Binder design review: a phasin domain-containing protein

The target was a phasin domain-containing protein from Methylocystaceae, possibly a single domain of it.

Target sequence: MNPNISGFPMTADAQFATLDQVDGNRAPNPFSSTKPLVSPVSGLANDYLNLFNELVMMLEQLPHMPELIDDLLVWRPVTYKEYFERSQLPGRHSALAAYDRVSPDFKRRFEAYVAELDTIAVAAVASVRLQYRTGSPQNIDRLAGTCARAGEKMRAILNKASRLVNYARLSDD

Starting minibinder: METETIDELLDASGKSKAGLEFFLEFLKLKRENPNPVHLRIYQPSEDEFVAGFLYEENGKKKEKKVIFRKKK

Co-folded model of the target and the binder:
């Protein structure tokens, strides 16, 4: 049987390990120098999208985990170049150089997705801040609705951005 | 196999105790680390993806990762 349909529910059999670089040679290492940072088809690094994935995770969990509030409220937009300039990822210099050479059509599309993500994210953070700072949230359903709507919108855009980066798909589908 | 399956990662992290604990530890390290902490995601097989992060502790480079497996 070949389960080739995406979207199956996942339950993790997580292995939680701390590895130094020497010990990591025996297992898949997402930070190995043999795993390129920049997509050869787009010239973009998908890792940048994790800036937004972090916020989506927090938005989706906040109604059930109020302790995330301080981590959520410090989230801020960061430009692609700033993200890699401040990075310690192997290949960050290659990502910066490649960005200057991304085709204008890919760059325009990518920056449009980022602008949409920035807009939704900033509004979501501001809305959550207001609900917490001007009074304790008395209506958890309203907070959950705010978080769910923002997360859903951001997921849709993140999927399109990821397809652009990984497969050079210019489609909005 | 590298992945673009952001939805699957987000769902697994939110629906898995281990995935959520990994994410919470990532956030904790970000708060406590003067250097940036980075998250990477890839899918080594159709049924499995890895989320990992790189950080520095006491001058030593360290990595943590979580492997998520699909159930049928």

All structures and outcomes here came from computational prediction, and none was tested by experiment.

1. R69->N and K71->Y together were predicted to be harmful. Binder residue 69 lay in the third strand and residue 71 in the loop after it, and neither held a steady contact with the target before or after. The pose shifted, but the contacts did not explain the loss or single out either mutation. The starting design remained the baseline.

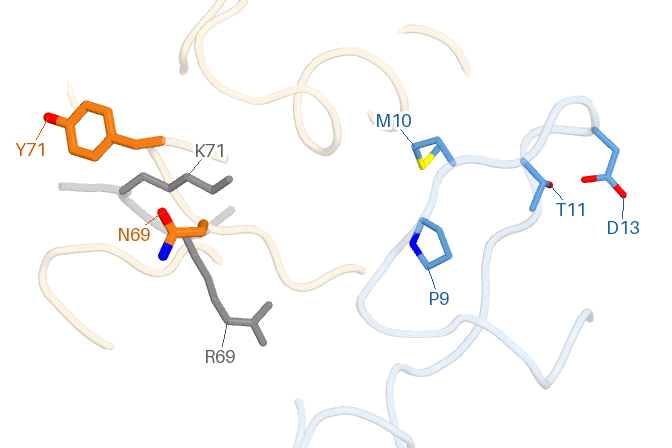
R69->N and K71->Y near target P9, M10, T11 and D13, with old side chains in gray, new ones in orange and target residues in blue. The close-ups each come from a single predicted structure, whose polar contacts are dashed; some don't hold up in repeat predictions, and the text doesn't count them.

2. E25->D came out ahead in the prediction and became the baseline. Neither acid made steady contact with the target from this position in the binder's second helix. Elsewhere, the binder's T3 backbone gained a hydrogen bond to target Y167 and its K64 settled against target F16, while its H38 lost a hydrogen bond to the backbone of target Q88. Any benefit of the shorter side chain was probably indirect.

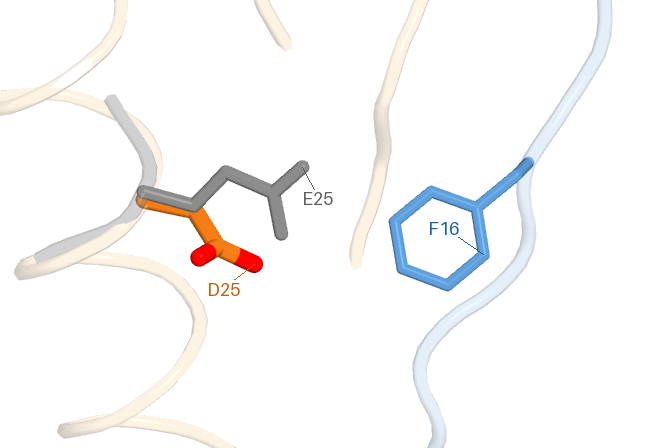
E25->D, shown with target F16.

3. R40->L was expected to give a much weaker binder and was dropped. From the binder's first strand, the arginine had formed a salt bridge with target D47, hydrogen-bonded to the backbone of P30, K35 and P36, and lain against P30, F31 and L89. Leucine kept only the contact with F31, and the pose moved. Removing a positive charge near target K35 did not make up for this, which suggested that the site needed arginine's reach and polar tip.

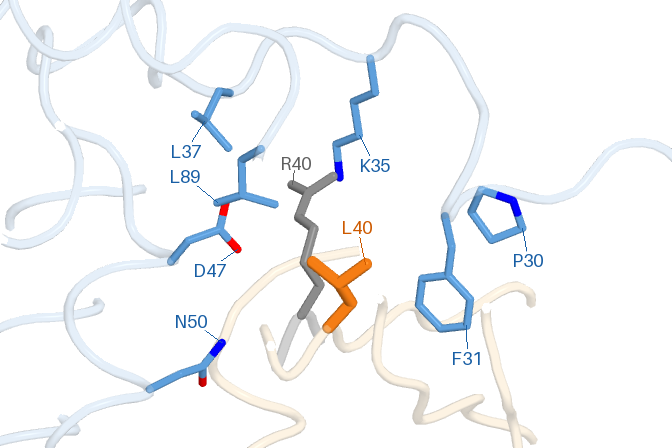
R40->L among target P30, F31, K35, L37, D47, N50 and L89.

4. With L10->Y, the design fell far behind in the prediction, so the baseline stood. The leucine, in the binder's first helix, had nestled among target N53, V56, M57 and R155. Tyrosine touched only M57, the pose changed, and the binder's D7 lost its hydrogen bond to target N159. The large, rigid ring probably did not fit a space that suited a smaller aliphatic side chain.

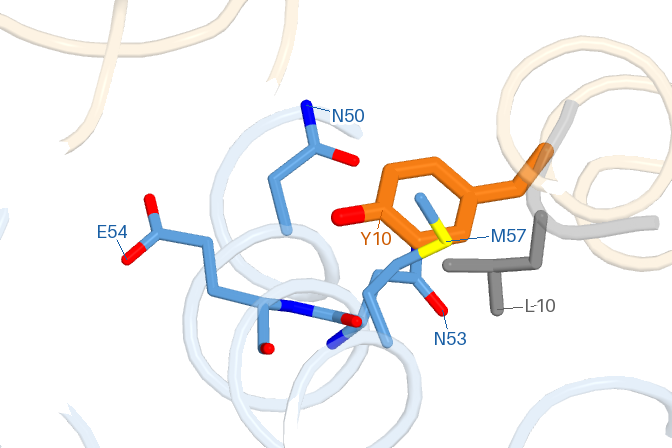
L10->Y beside target N50, N53, E54 and M57, with the old binder laid onto the new pose.

5. V66->I was predicted to be advantageous and was carried forward. In the binder's third strand, valine had rested on target A14, and isoleucine covered A12 as well. The extra carbon plausibly filled room over these small residues while keeping the branched shape that suits a strand. The binder's Y42 also gained contact with target T34 and its K61 backbone bonded to target D20, although its R40 and Y42 both left target P30.

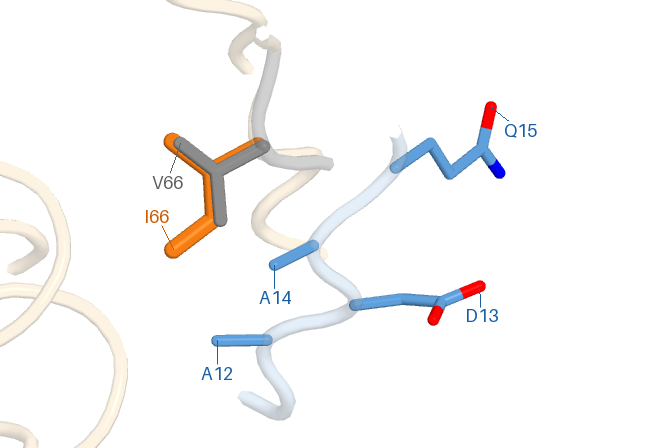
V66->I alongside target A12, D13, A14 and Q15.

6. The pair R40->F and Y42->W, both in the binder's first strand, was predicted to be severely damaging and was discarded. Phenylalanine only grazed target D47 and N50, giving up arginine's salt bridge to D47 and its hydrogen bond to the K35 backbone. Tryptophan kept tyrosine's contact with target K35 but lost F31 and T34. The pose shifted, and the binder's third strand lost backbone bonds to target A17 and L19. Given step 3, losing the arginine was a likely cause, but the tryptophan's share could not be separated.

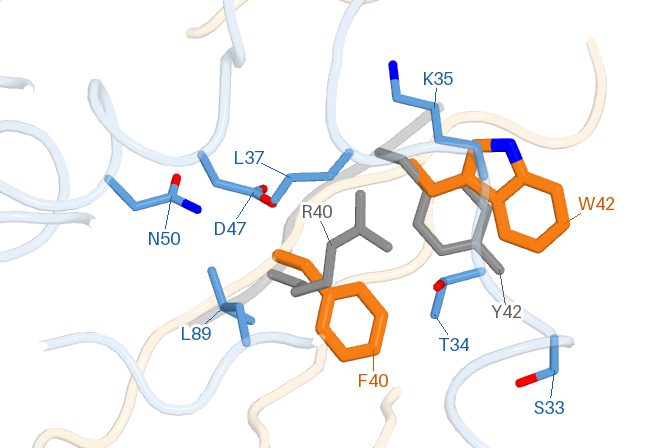
R40->F and Y42->W near target S33, T34, K35, L37, D47, N50 and L89.

7. T3->P with S13->M was expected to make a stronger binder, and both entered the baseline. In the binder's opening loop, threonine had by then only brushed target Y167, whereas the proline backbone accepted hydrogen bonds from target S162 and N166. Nearby, the binder's E2 gained contacts with target N46 and N166, and its E4 with R163. In the first helix, methionine lay against target M57, as serine had. Proline may have steadied the loop and methionine may have offered more nonpolar surface, but neither was tested alone.

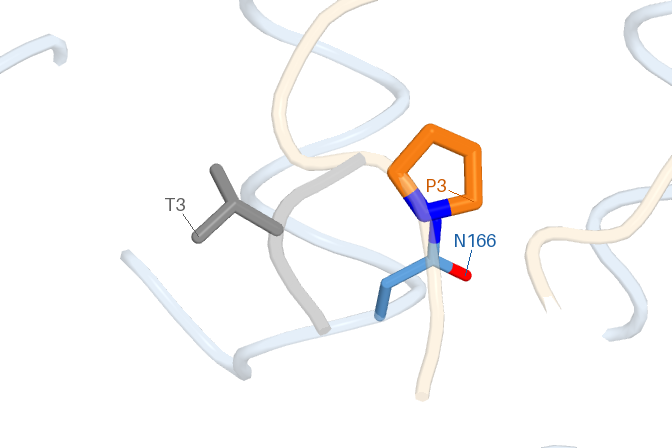
T3->P next to target N166, with the old binder laid onto the new pose.

8. K17->P and L24->K, both in the binder's second helix, were predicted to be harmless but no improvement, and were not kept. Position 17 had no steady target contact in either form. L24 had packed against target M65 and L68; lysine kept M65 and exchanged L68 for a salt bridge with E67. The new charge pair may have offset the lost hydrophobic contact.

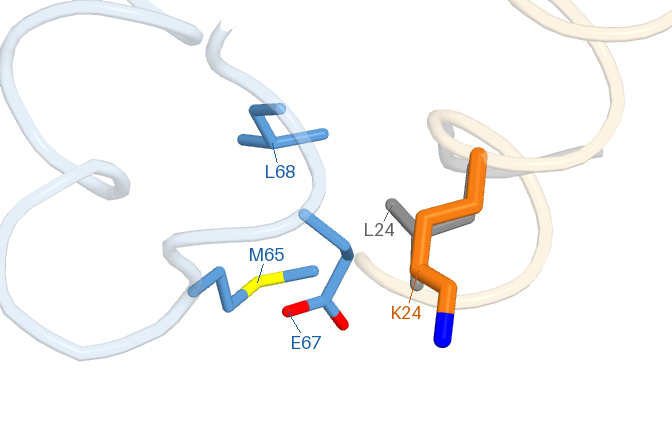
L24->K with target M65, E67 and L68.

9. L39->I came out level in the prediction, leaving the baseline unchanged. This binder loop residue hydrogen-bonded to target N50 through its backbone, so the bond could survive the swap. Isoleucine added some packing against N50, with no evident benefit.

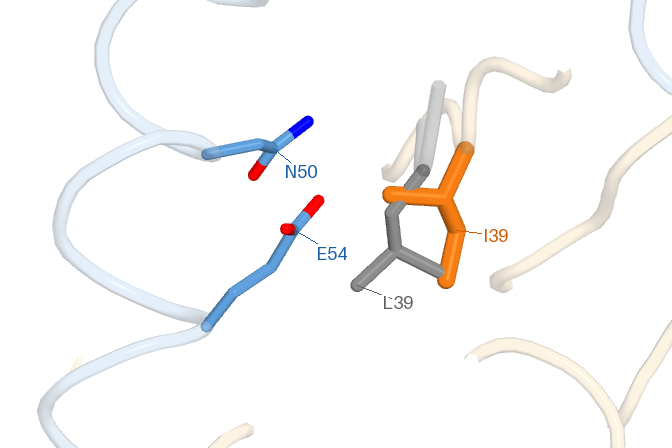
L39->I near target N50 and E54.

10. L10->I was predicted to be tolerated, without a gain, and was not adopted. Isoleucine retained all of leucine's contacts, with target N53, V56, M57 and R155, while the binder's D11 came near the like charge of target E60. Set beside the tyrosine of step 4, this suggested that size mattered more here than the position of the branch.

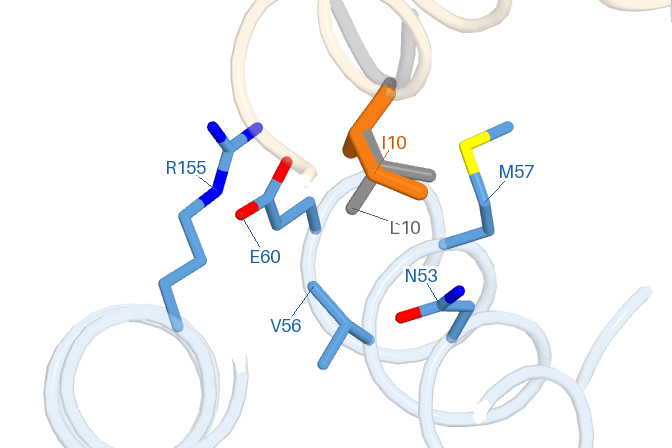
L10->I among target N53, V56, M57, E60 and R155.

11. D11->N together with E63->D made no appreciable difference to the prediction, and the baseline stayed. In the binder's first helix, asparagine replaced the salt bridge to target R155 with a hydrogen bond. In the third strand, E63 had paired with the backbone of target A17 and packed against L19 and P30, while aspartate only skimmed V22, A27, P28 and P30. The pose shifted, and new contacts, including binder F68 on target F16, may have compensated.

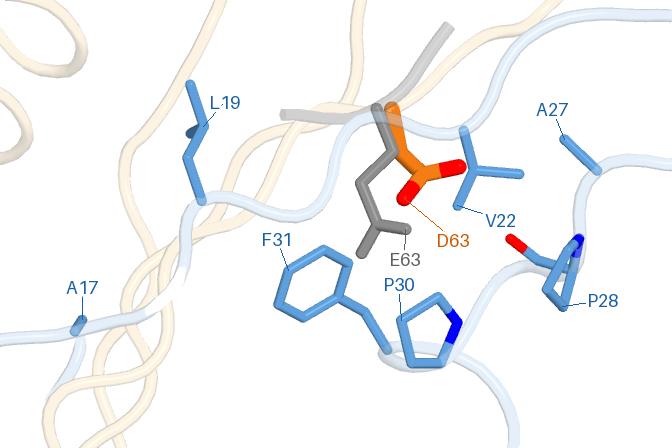
E63->D with target A17, L19, V22, A27, P28, P30 and F31.

12. K17->L combined with E63->D was expected to bind about as well as the baseline and was set aside. Leucine gave the binder's second helix a new contact with target I5, while D63 held no steady contact at all. The pose moved again, and target F16 traded the binder's K64 for its E8 and A12. With step 11, this suggested that the contacts of E63 were replaceable.

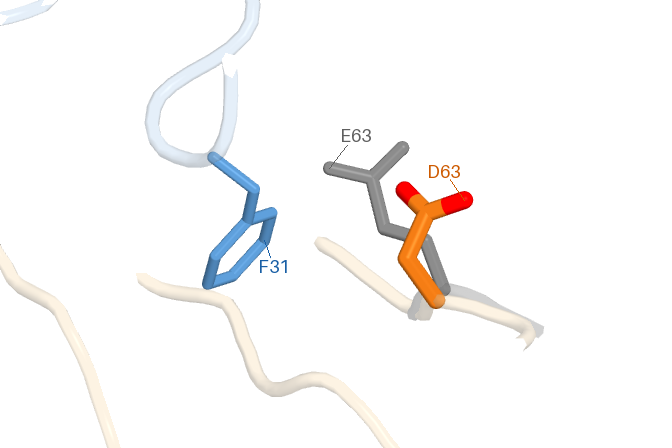
E63->D near target F31, with the old binder laid onto the new pose.

13. The prediction was essentially unmoved by E2->L, which was not retained. In the binder's opening loop, leucine preserved the packing against target K35 and N166 and the backbone hydrogen bond to Y167. It could not make glutamate's hydrogen bond to target N46, so that bond appeared to contribute little.

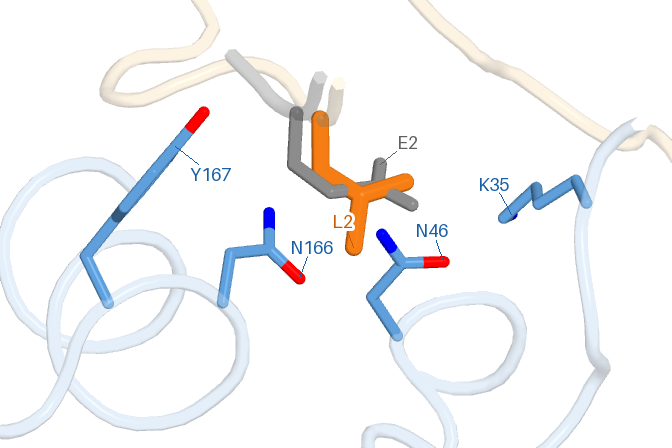
E2->L among target K35, N46, N166 and Y167.

14. K64->V was predicted to be neutral, and the baseline kept its lysine. Both side chains lay against target F16 from the binder's third strand. The ring probably needed only a nonpolar surface, which either lysine's carbon chain or valine could supply.

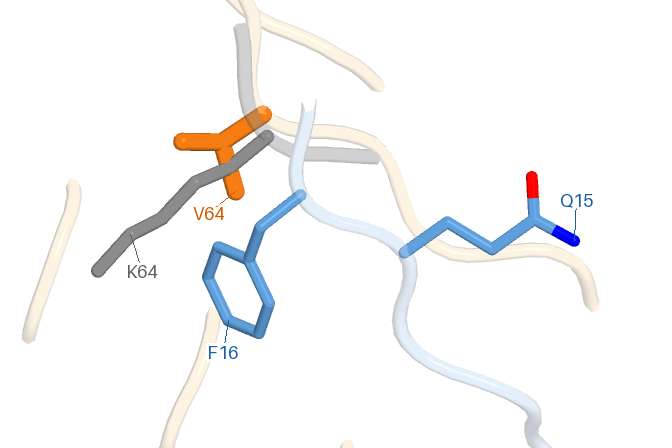
K64->V beside target Q15 and F16.

15. K61->E finished neither ahead nor behind in the prediction and was not carried forward. The lysine, in the binder's third strand, had paired with the backbone of target L19, whereas glutamate made only a glancing contact with target D23. The pose shifted, and binder E63 lost its pairing with target A17. The contacts did not explain why this cost so little, though this end of the strand pairing may have been dispensable.

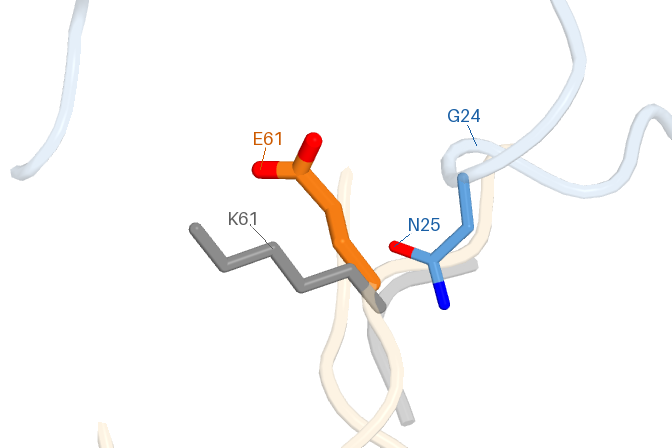
K61->E near target G24 and N25, with the old binder laid onto the new pose.

16. K65->Q was predicted to be harmless, with no advantage to justify keeping it. Like lysine, glutamine paired with the backbone of target Q15 and packed against that residue. The positive charge therefore seemed unnecessary at this point in the binder's third strand.

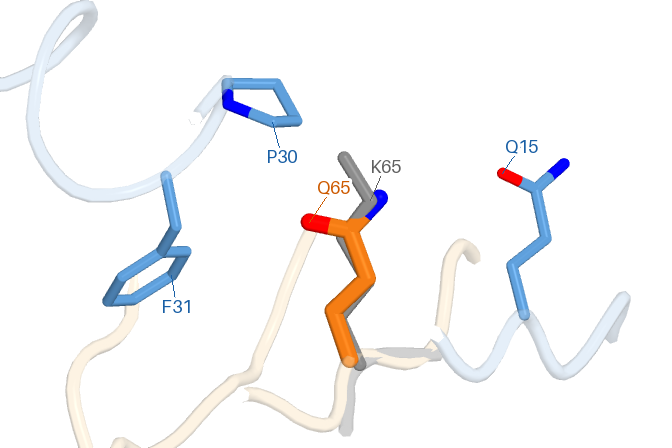
K65->Q with target Q15, P30 and F31.

17. K71->M was expected to bind much as the baseline did and was left out. Near the binder's C terminus, K71 by now paired with the backbone of target P9 and packed against P9 and T11. Methionine preserved these contacts and added target M10, but the extra nonpolar contact brought no clear return.

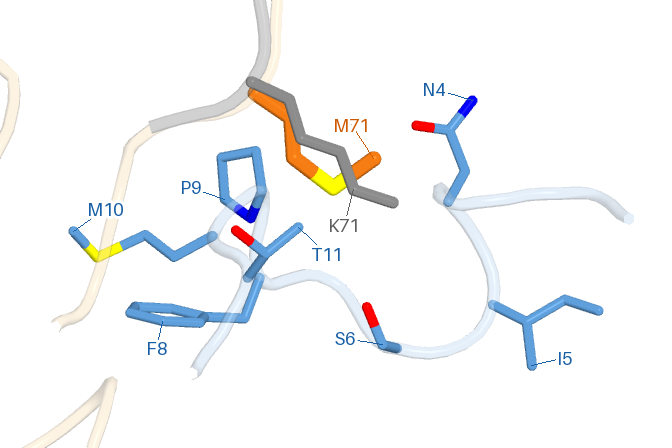
K71->M near target N4, I5, S6, F8, P9, M10 and T11.

The best design was the one from step 7, carrying T3->P, S13->M, E25->D and V66->I. It was predicted to be a far stronger binder than the starting design, with a confidently modelled interface.

Final minibinder: MEPETIDELLDAMGKSKAGLEFFLDFLKLKRENPNPVHLRIYQPSEDEFVAGFLYEENGKKKEKKIIFRKKK

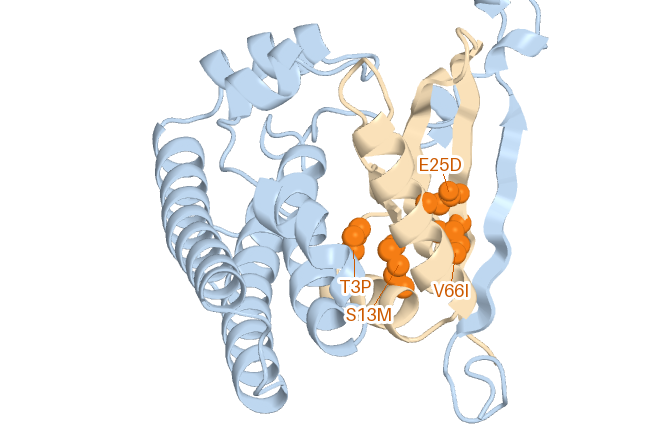
The final complex, with the target in pale blue, the binder in pale orange and the side chains that differ from the start as orange spheres.

Above all, the predictions favored arginine at binder position 40, to pair with target D47 and bond to the neighboring loop backbone, and a medium-sized aliphatic residue, leucine or isoleucine, at position 10 against target N53, V56, M57 and R155. They strongly disfavored leucine at 40, phenylalanine at 40 combined with tryptophan at 42, and tyrosine at 10. The pairing of N69 with Y71 also fared worse.

The favored design laid its third strand along target P9 to L19, with isoleucine preferred to valine at position 66 over the target's alanines. Because this pairing ran through the backbone, binder positions 64, 65 and 71 accepted other side chains, and contacts at 61 and 63 could be lost at little predicted cost. Binder P3 and M13 were favored as a pair, and D25 without any direct contact. The binder's F23 and L27 covered target M58, and its D7, K30 and R31 formed salt bridges with target R155, E54 and D71, respectively; these persisted from the start but were never mutated, so their individual worth remained untested.